Engineer: The target is an RND transporter from Pseudomonadaceae.

Target sequence: MKKPLLIAALAALFSLPLQAADPAPLSQGEVRKVDAAAQKITLRHGPIASIGMPPMTMVFEVEPGSLLEGVEAGDKVRFQARQEGNRYIVTELQVVEQ

Starting nanobody sequence: EVQLVESGGGVVQPGGSLRLSCAASGFSISRYVMAWYRQAAGIERELIASITPGGTTYYVDSVKGRFTISRDNSENTMYLQMNSLRAEDTGLYYCARFSGGETAYFYWGQGTLVTVSS

In silico complex, binder last:
Amino acid sequence: MKKPLLIAALAALFSLPLQAADPAPLSQGEVRKVDAAAQKITLRHGPIASIGMPPMTMVFEVEPGSLLEGVEAGDKVRFQARQEGNRYIVTELQVVEQ
Amino acid sequence: EVQLVESGGGVVQPGGSLRLSCAASGFSISRYVMAWYRQAAGIERELIASITPGGTTYYVDSVKGRFTISRDNSENTMYLQMNSLRAEDTGLYYCARFSGGETAYFYWGQGTLVTVSS
Repeated sequence: MKKPLLIAALAALFSLPLQAADPAPLSQGEVRKVDAAAQKITLRHGPIASIGMPPMTMVFEVEPGSLLEGVEAGDKVRFQARQEGNRYIVTELQVVEQ
Repeated sequence: EVQLVESGGGVVQPGGSLRLSCAASGFSISRYVMAWYRQAAGIERELIASITPGGTTYYVDSVKGRFTISRDNSENTMYLQMNSLRAEDTGLYYCARFSGGETAYFYWGQGTLVTVSS
């Protein structure tokens, strides 16, 4: 006696658009402080067009925290950030050679 | 209590000028990045201009050369001089204060309406 477990395939075919807009140009900044344990970075940055942020100095979360490896205060960087509610998150970070 | 009150909006013809004011209370505008944003019907607020505590200004390309942000620290008031106005400048104009730190704090005024119409 076998029970066929009929899995109702409620495949939610919500085709969420995976396409983010084309990546905004990388923003520019200078590292003021790195807190690797908290996965945070303080940047004095230029405008961040993708989230409508003016030039300022503020603290960002960093995801993944491995982006902070080798990053030091005083470094000039290019970066991307996103906003989730009141969280501001760096998602790409590149030290500019000089 | 932090308050931002915008004023100076109105109806103006294309090519005209307006000066917006943002009267601030509860803090000194000289200590914060201050900005103007604009919201047209059906779209999100967009940054227009900002001024740092040190007086450095920033403008988005669409308003550069036409708009001037300024402040009077003794009156605790920020301004936006808008010249050569165009129909696409129509919208609600908000001033904003930004705070740095662990979490950015954004304070907004209630907005002042600018209508550019012939």

Analyst: The structures and binding effects are all predictions, not measurements, and may be mistaken.

Engineer: Numbering sequentially along each chain, the first variant changes glycine 100 to proline and alanine 104 to methionine, both in the binder's CDR3. Gly100 grazes the target's Met56 and Thr57, while Ala104 rests against its Met58 and Tyr88. What happens?

Analyst: The pair gives a predicted gain and becomes the reference, the design that subsequent variants build on and are compared with. Pro100 brushes target Thr57, Met104 keeps alanine's partners, and binder Val33 loses contact with target Pro54. Proline may stiffen the loop and methionine may fill more space, but this variant cannot separate their effects.

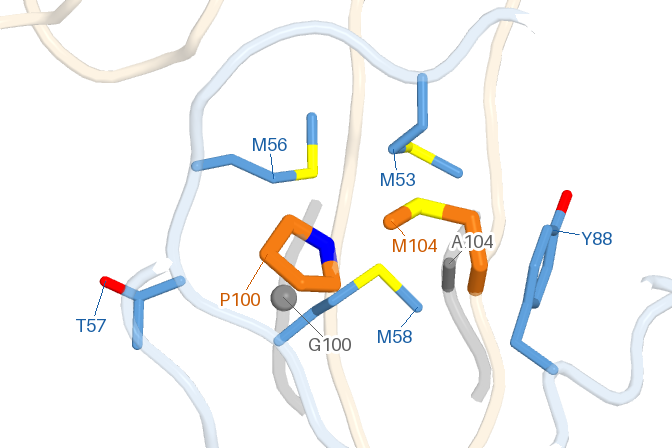
Glycine 100 to proline and alanine 104 to methionine, with old side chains gray, new ones orange, and target Met53, Met56, Thr57, Met58 and Tyr88 blue. Throughout, dashed lines are the polar contacts of just the one model drawn; the text goes by what most predictions agree on, which may be fewer bonds.

Engineer: In CDR2, Tyr58 lies against the target's Pro47 and Pro55. What about tyrosine 58 to isoleucine?

Analyst: That is a large predicted loss, so tyrosine stays. The variant cannot be placed reliably on the target, leaving its contacts unknown. Aromatic rings stack well on proline, and a branched side chain probably cannot supply the same flat face.

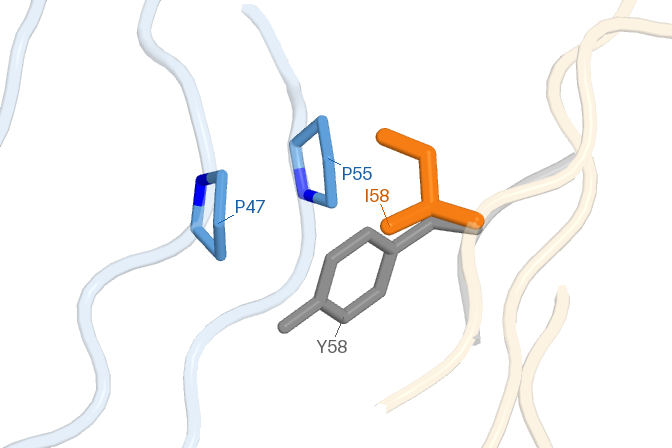
Tyrosine 58 to isoleucine, overlaid on the reference pose beside target Pro47 and Pro55.

Engineer: Ser50, also in CDR2, touches target Pro54. How does serine 50 to valine fare?

Analyst: It is expected to be a much weaker binder and is set aside. No dependable arrangement of the complex emerges. Although valine is more hydrophobic, its extra bulk may not fit so close to the target's proline.

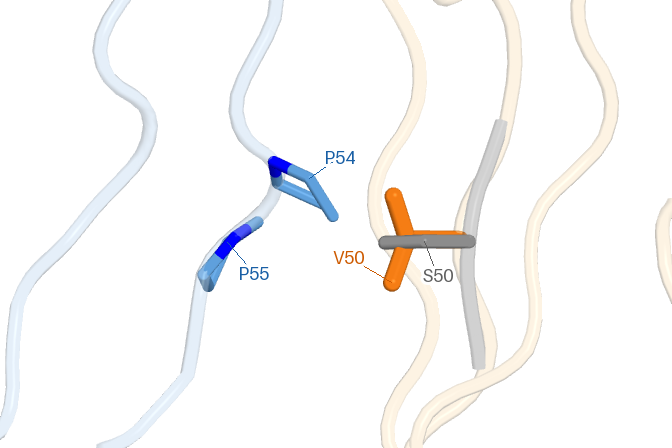
Serine 50 to valine, superimposed on the reference pose near target Pro54 and Pro55.

Engineer: What does valine 33 to tyrosine do? This CDR1 valine sits against target Met56.

Analyst: It brings a predicted gain, and the reference now includes Tyr33. The ring still meets target Met56, and aromatic faces generally pair well with methionine sulfur. Elsewhere, binder Leu47 reaches target Gly52, binder Tyr58 reaches target Pro54, and binder Glu102 regains the salt bridge to target Lys40 seen in the starting design. The larger residue may help seat the whole interface.

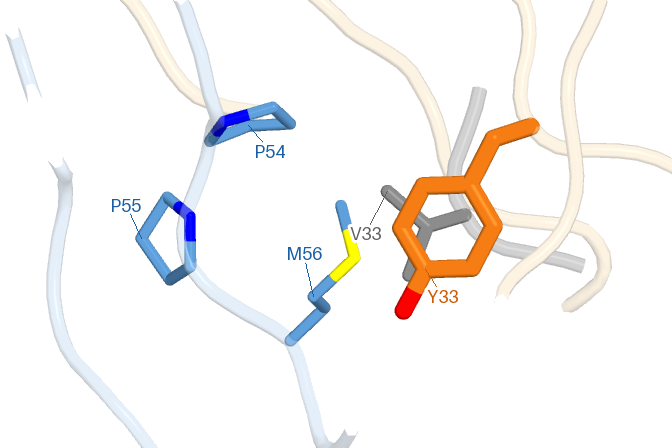
Valine 33 to tyrosine, with target Pro54, Pro55 and Met56.

Engineer: Phe98 in CDR3 contacts the target's Pro54 and Met56. What follows from phenylalanine 98 to arginine?

Analyst: A large loss is predicted, and Phe98 is retained. The modelled complex is too uncertain to read contacts from. The likely difficulty is that a flexible, charged side chain replaces a ring on a nonpolar patch.

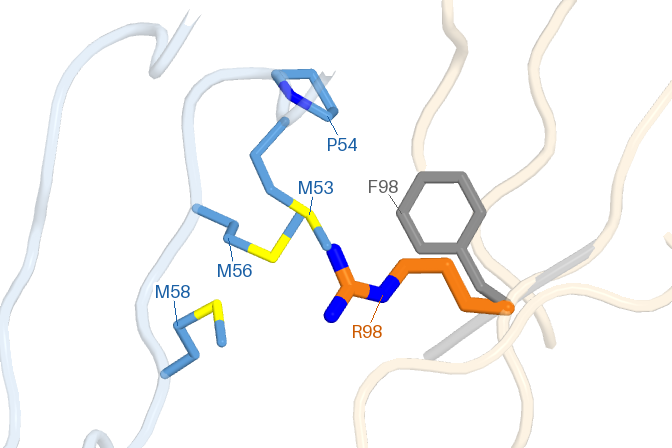
Phenylalanine 98 to arginine, laid onto the reference pose with target Met53, Pro54, Met56 and Met58.

Engineer: Further along CDR3, Phe106 leans on target Met53. How about phenylalanine 106 to tryptophan?

Analyst: This variant is expected to be a weaker binder, so the reference stands. Trp106 trades that packing for a hydrogen bond to target Tyr88, while binder Leu47 and Tyr58 lose target Gly52 and Pro54, respectively. The bigger ring may shift the binder, costing more than the bond returns.

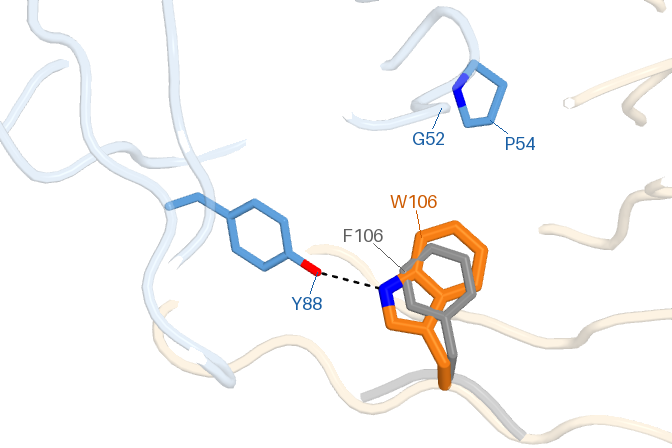
Phenylalanine 106 to tryptophan, with the earlier binder overlaid on the new pose near target Gly52, Pro54 and Tyr88.

Engineer: In the current reference, binder Met104 nestles among target Met53, Met56 and Met58. What comes of methionine 104 to serine?

Analyst: The result is a predicted loss, and methionine stays. Ser104 touches target Tyr88 instead of the methionines. Binder Phe98 picks up target Met53 and Met58, but both it and binder Tyr58 leave target Pro54, and binder Leu47 leaves target Gly52. A short polar residue seems to open a gap that its neighbors cannot make up for.

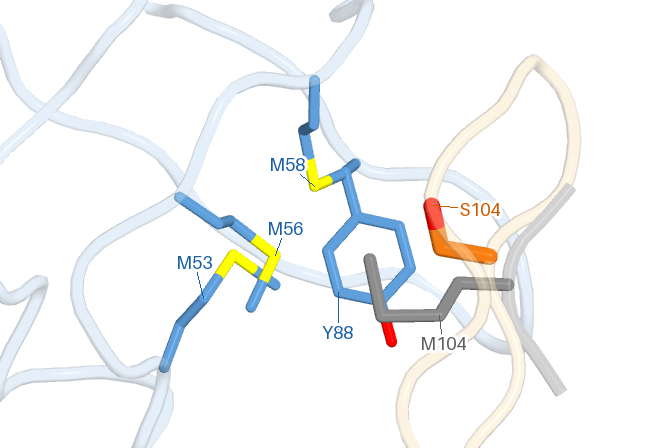
Methionine 104 to serine, among target Met53, Met56, Met58 and Tyr88.

Engineer: And methionine 104 to asparagine, starting from the same cluster of target methionines?

Analyst: It too is expected to be a weaker binder and is not kept. Asn104 hydrogen-bonds to the backbone of target Asn86 and touches target Tyr88, and binder Tyr33 bonds to the backbone of target Thr57. However, the salt bridge to target Lys40 disappears, as do the contacts of binder Leu47 with target Gly52 and binder Tyr58 with target Pro54. The new hydrogen bonds apparently fail to repay these losses and the missing methionine packing.

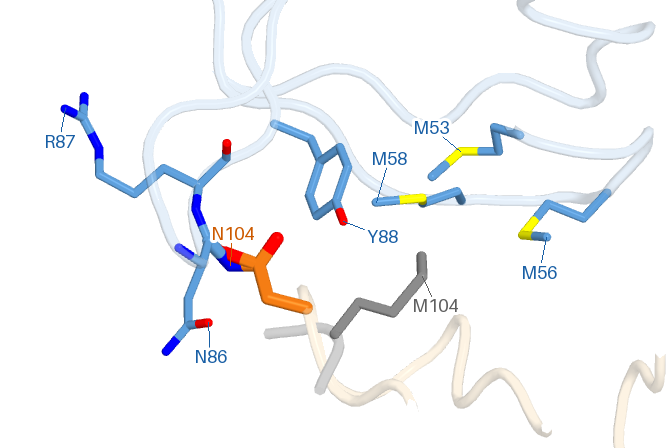
Methionine 104 to asparagine, with target Met53, Met56, Met58, Asn86, Arg87 and Tyr88.

Engineer: Back at the binder ring that covers target Pro54 and Met56, what does phenylalanine 98 to threonine give?

Analyst: It gives a large predicted loss, leaving the reference unchanged. There is no trustworthy placement for this variant. Threonine is uncharged, so the problem it shares with arginine is probably the removal of a broad hydrophobic surface.

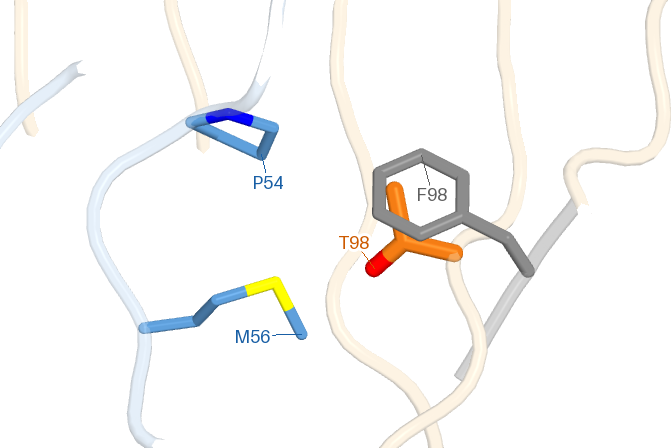
Phenylalanine 98 to threonine, beside target Pro54 and Met56.

Engineer: Suppose tyrosine 33 to alanine comes with tyrosine 58 to tryptophan. Binder Tyr33 contacts target Met56, and binder Tyr58 spans target Pro47, Pro54 and Pro55.

Analyst: That combination is expected to be a much weaker binder, and both tyrosines remain. How it would sit on the target is unresolved. Alanine could leave a hollow and tryptophan could crowd the prolines, but neither replacement can be blamed individually.

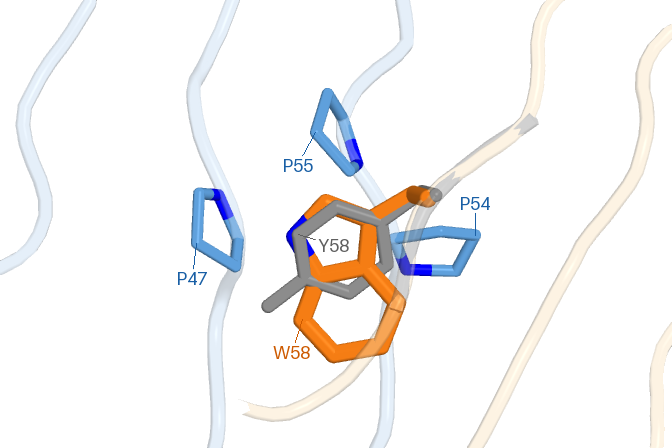
Tyrosine 58 to tryptophan, overlaid on the reference pose with target Pro47, Pro54 and Pro55.

Engineer: What about phenylalanine 106 to isoleucine, where the binder's ring meets target Met53?

Analyst: Here there is a large predicted gain, and this variant becomes the reference. Ile106 itself only skims target Tyr88. Binder Phe98 takes up target Met53, and binder Tyr33 gains a hydrogen bond to the backbone of target Thr57. Meanwhile, binder Tyr58, Pro100 and Met104 give up target Pro54, Met56 and Met53, respectively. A smaller residue may let its neighbors settle better, though the contacts do not fully explain the size of the effect.

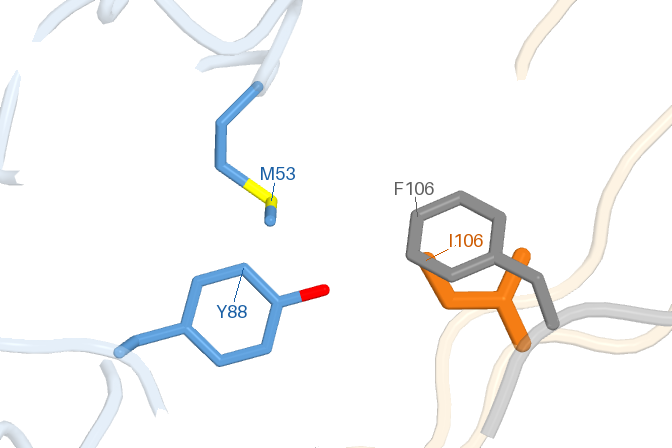
Phenylalanine 106 to isoleucine, near target Met53 and Tyr88.

Engineer: Binder Tyr33 now engages target Met56 and Thr57, and binder Phe98 covers target Met53, Pro54 and Met56. How do tyrosine 33 to threonine and phenylalanine 98 to aspartate fare together?

Analyst: They produce a large predicted loss, and neither is carried forward. No credible binding geometry is available. Aspartate would put a charge against nonpolar residues, a plausible cause given the other replacements of Phe98, but losing the tyrosine may also contribute.

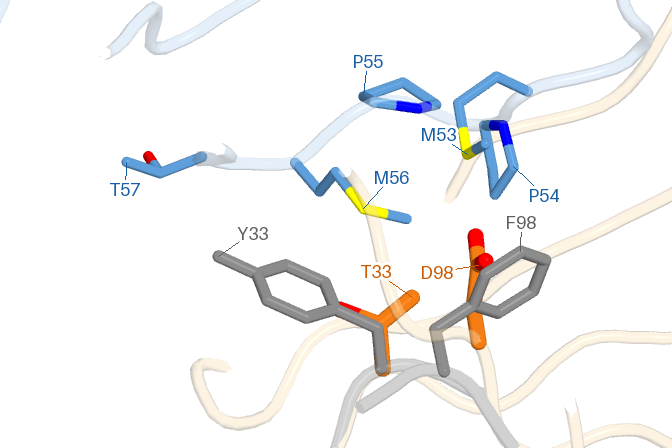
Tyrosine 33 to threonine and phenylalanine 98 to aspartate, superimposed on the reference pose with target Met53, Pro54, Pro55, Met56 and Thr57.

Engineer: In this reference, binder Tyr58 rests on target Pro47 and Pro55. What does tyrosine 58 to isoleucine do in this setting?

Analyst: Once again it is expected to be a much weaker binder, so Tyr58 is kept. Its position on the target is again uncertain. The same result in both backgrounds supports the idea that these prolines favor a flat ring.

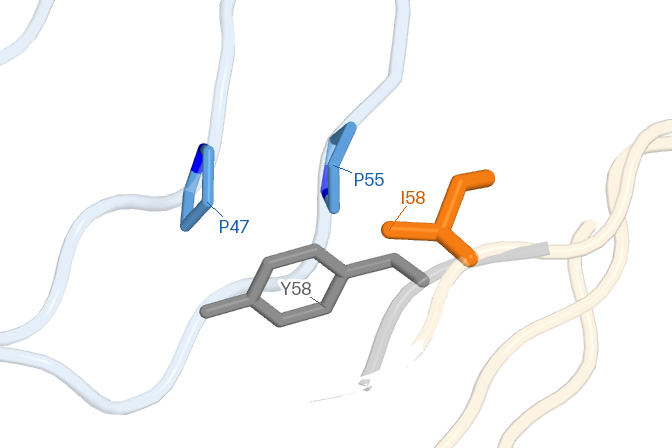
Tyrosine 58 to isoleucine, next to target Pro47 and Pro55.

Engineer: Binder Met104 currently touches target Met58 and Tyr88. What is the effect of methionine 104 to alanine, which restores the starting residue?

Analyst: The predicted loss is large, and Met104 stays. Alanine keeps the same partners, although binder Pro100 loses target Met58. A methyl group can probably reach those residues without filling the space between them. This isolates the value of methionine in the present reference, but leaves the proline's own contribution open.

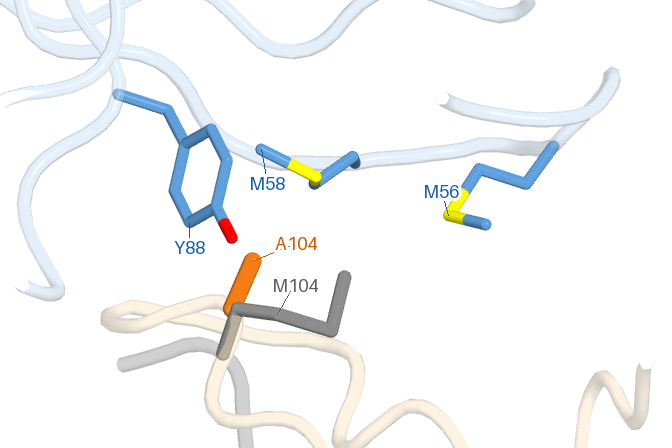
Methionine 104 to alanine, with target Met56, Met58 and Tyr88.

Engineer: Consider phenylalanine 98 to leucine with threonine 103 to serine, both in CDR3. The ring lies on target Met53, Pro54 and Met56, and the threonine on target Asn86.

Analyst: This is expected to be a weaker binder and is not adopted. Leu98 holds target Pro54 and Met56 but misses Met53, and Ser103 makes no lasting contact. Binder Met104 adds target Met53 and Met56. Leucine seems a partial hydrophobic substitute for the ring, though either replacement could account for the decline.

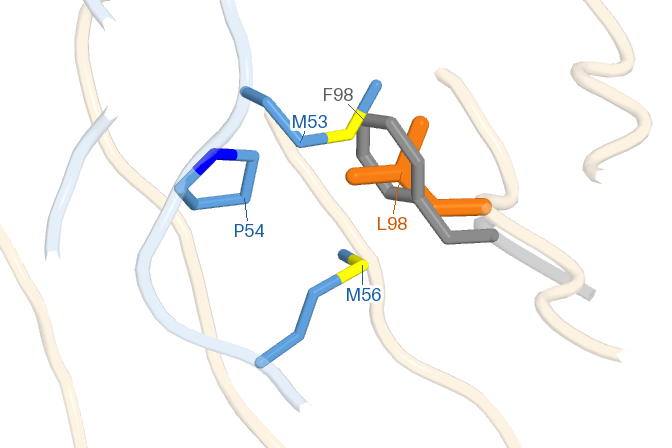
Phenylalanine 98 to leucine, beside target Met53, Pro54 and Met56.

Engineer: Arg31 in CDR1 has no consistent partner on the target. What about arginine 31 to serine?

Analyst: Predicted binding is essentially unchanged, and the reference keeps arginine. Ser31 finds no regular partner either, which suggests that this side chain lies outside the working interface.

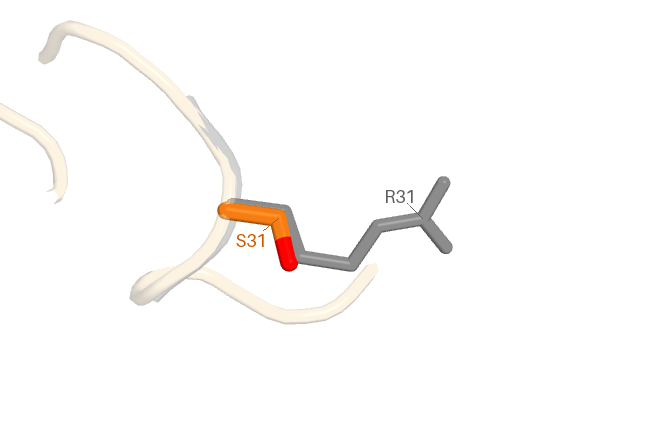
Arginine 31 to serine, with no target residue near enough to be drawn.

Engineer: How does tyrosine 33 to isoleucine compare? The binder's tyrosine lies against target Met56 and hydrogen-bonds to the backbone of target Thr57.

Analyst: It is a predicted loss, so Tyr33 remains. Ile33 preserves the methionine contact but has no hydroxyl for the hydrogen bond, and binder Pro100 loses target Met58. As with the starting valine, aliphatic packing appears to offer less here than a ring with a polar tip.

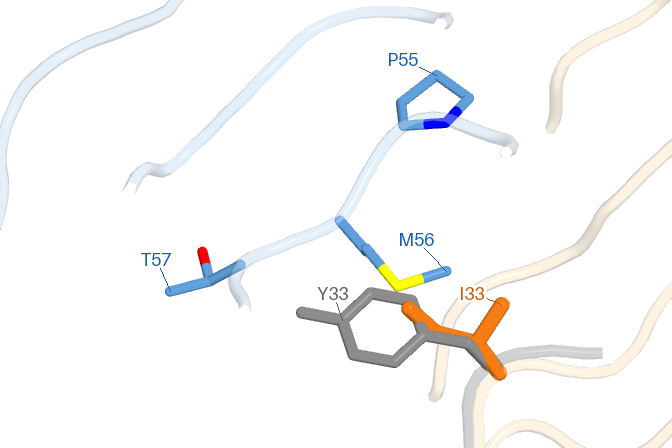
Tyrosine 33 to isoleucine, with target Pro55, Met56 and Thr57.

Engineer: Which design ranks highest overall?

Analyst: It is the one combining valine 33 to tyrosine, glycine 100 to proline, alanine 104 to methionine and phenylalanine 106 to isoleucine. It is expected to be a much stronger binder than the start, and its interface is modelled with confidence.

Final sequence: EVQLVESGGGVVQPGGSLRLSCAASGFSISRYYMAWYRQAAGIERELIASITPGGTTYYVDSVKGRFTISRDNSENTMYLQMNSLRAEDTGLYYCARFSPGETMYIYWGQGTLVTVSS

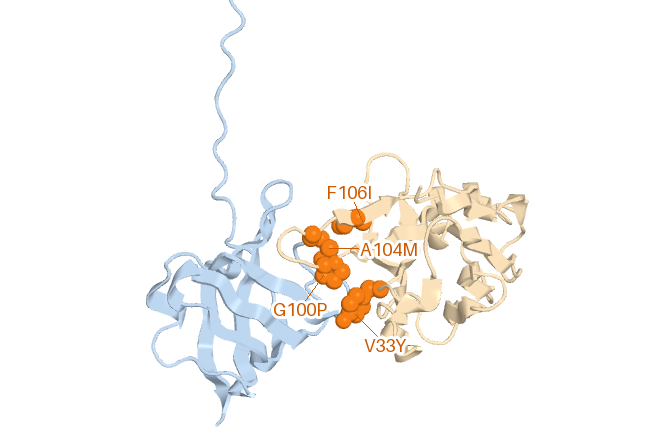
The whole final complex, with the target pale blue, the binder pale orange and the side chains that differ from the start as orange spheres.

Engineer: What does this target want from a binder?

Analyst: The predictions favor well-fitted hydrophobic cover over the target's prolines and methionines. That means binder Phe98 on target Met53, Pro54 and Met56, binder Tyr58 on target Pro47 and Pro55, and the long, nonpolar binder Met104 on target Met58 and Tyr88. At binder position 33 they favor tyrosine, which both covers target Met56 and bonds to the backbone of target Thr57.

Around this core, the binder's small Ser50 and framework Leu47 meet target Pro54, and its Pro100 meets target Met58. Binder Tyr37 bonds to the backbone of target Gly52, binder Glu102 pairs with target Lys40, and binder Thr103 touches target Asn86. Of these surrounding positions, only 50 is changed on its own.

The predictions argue against charged or small polar residues at binder position 98, short or polar ones at 104, and branched aliphatic ones at 33, 50 and 58. They also discourage extra bulk at 106, where isoleucine ranks above both aromatic residues, and giving up close nonpolar packing merely to add a hydrogen bond.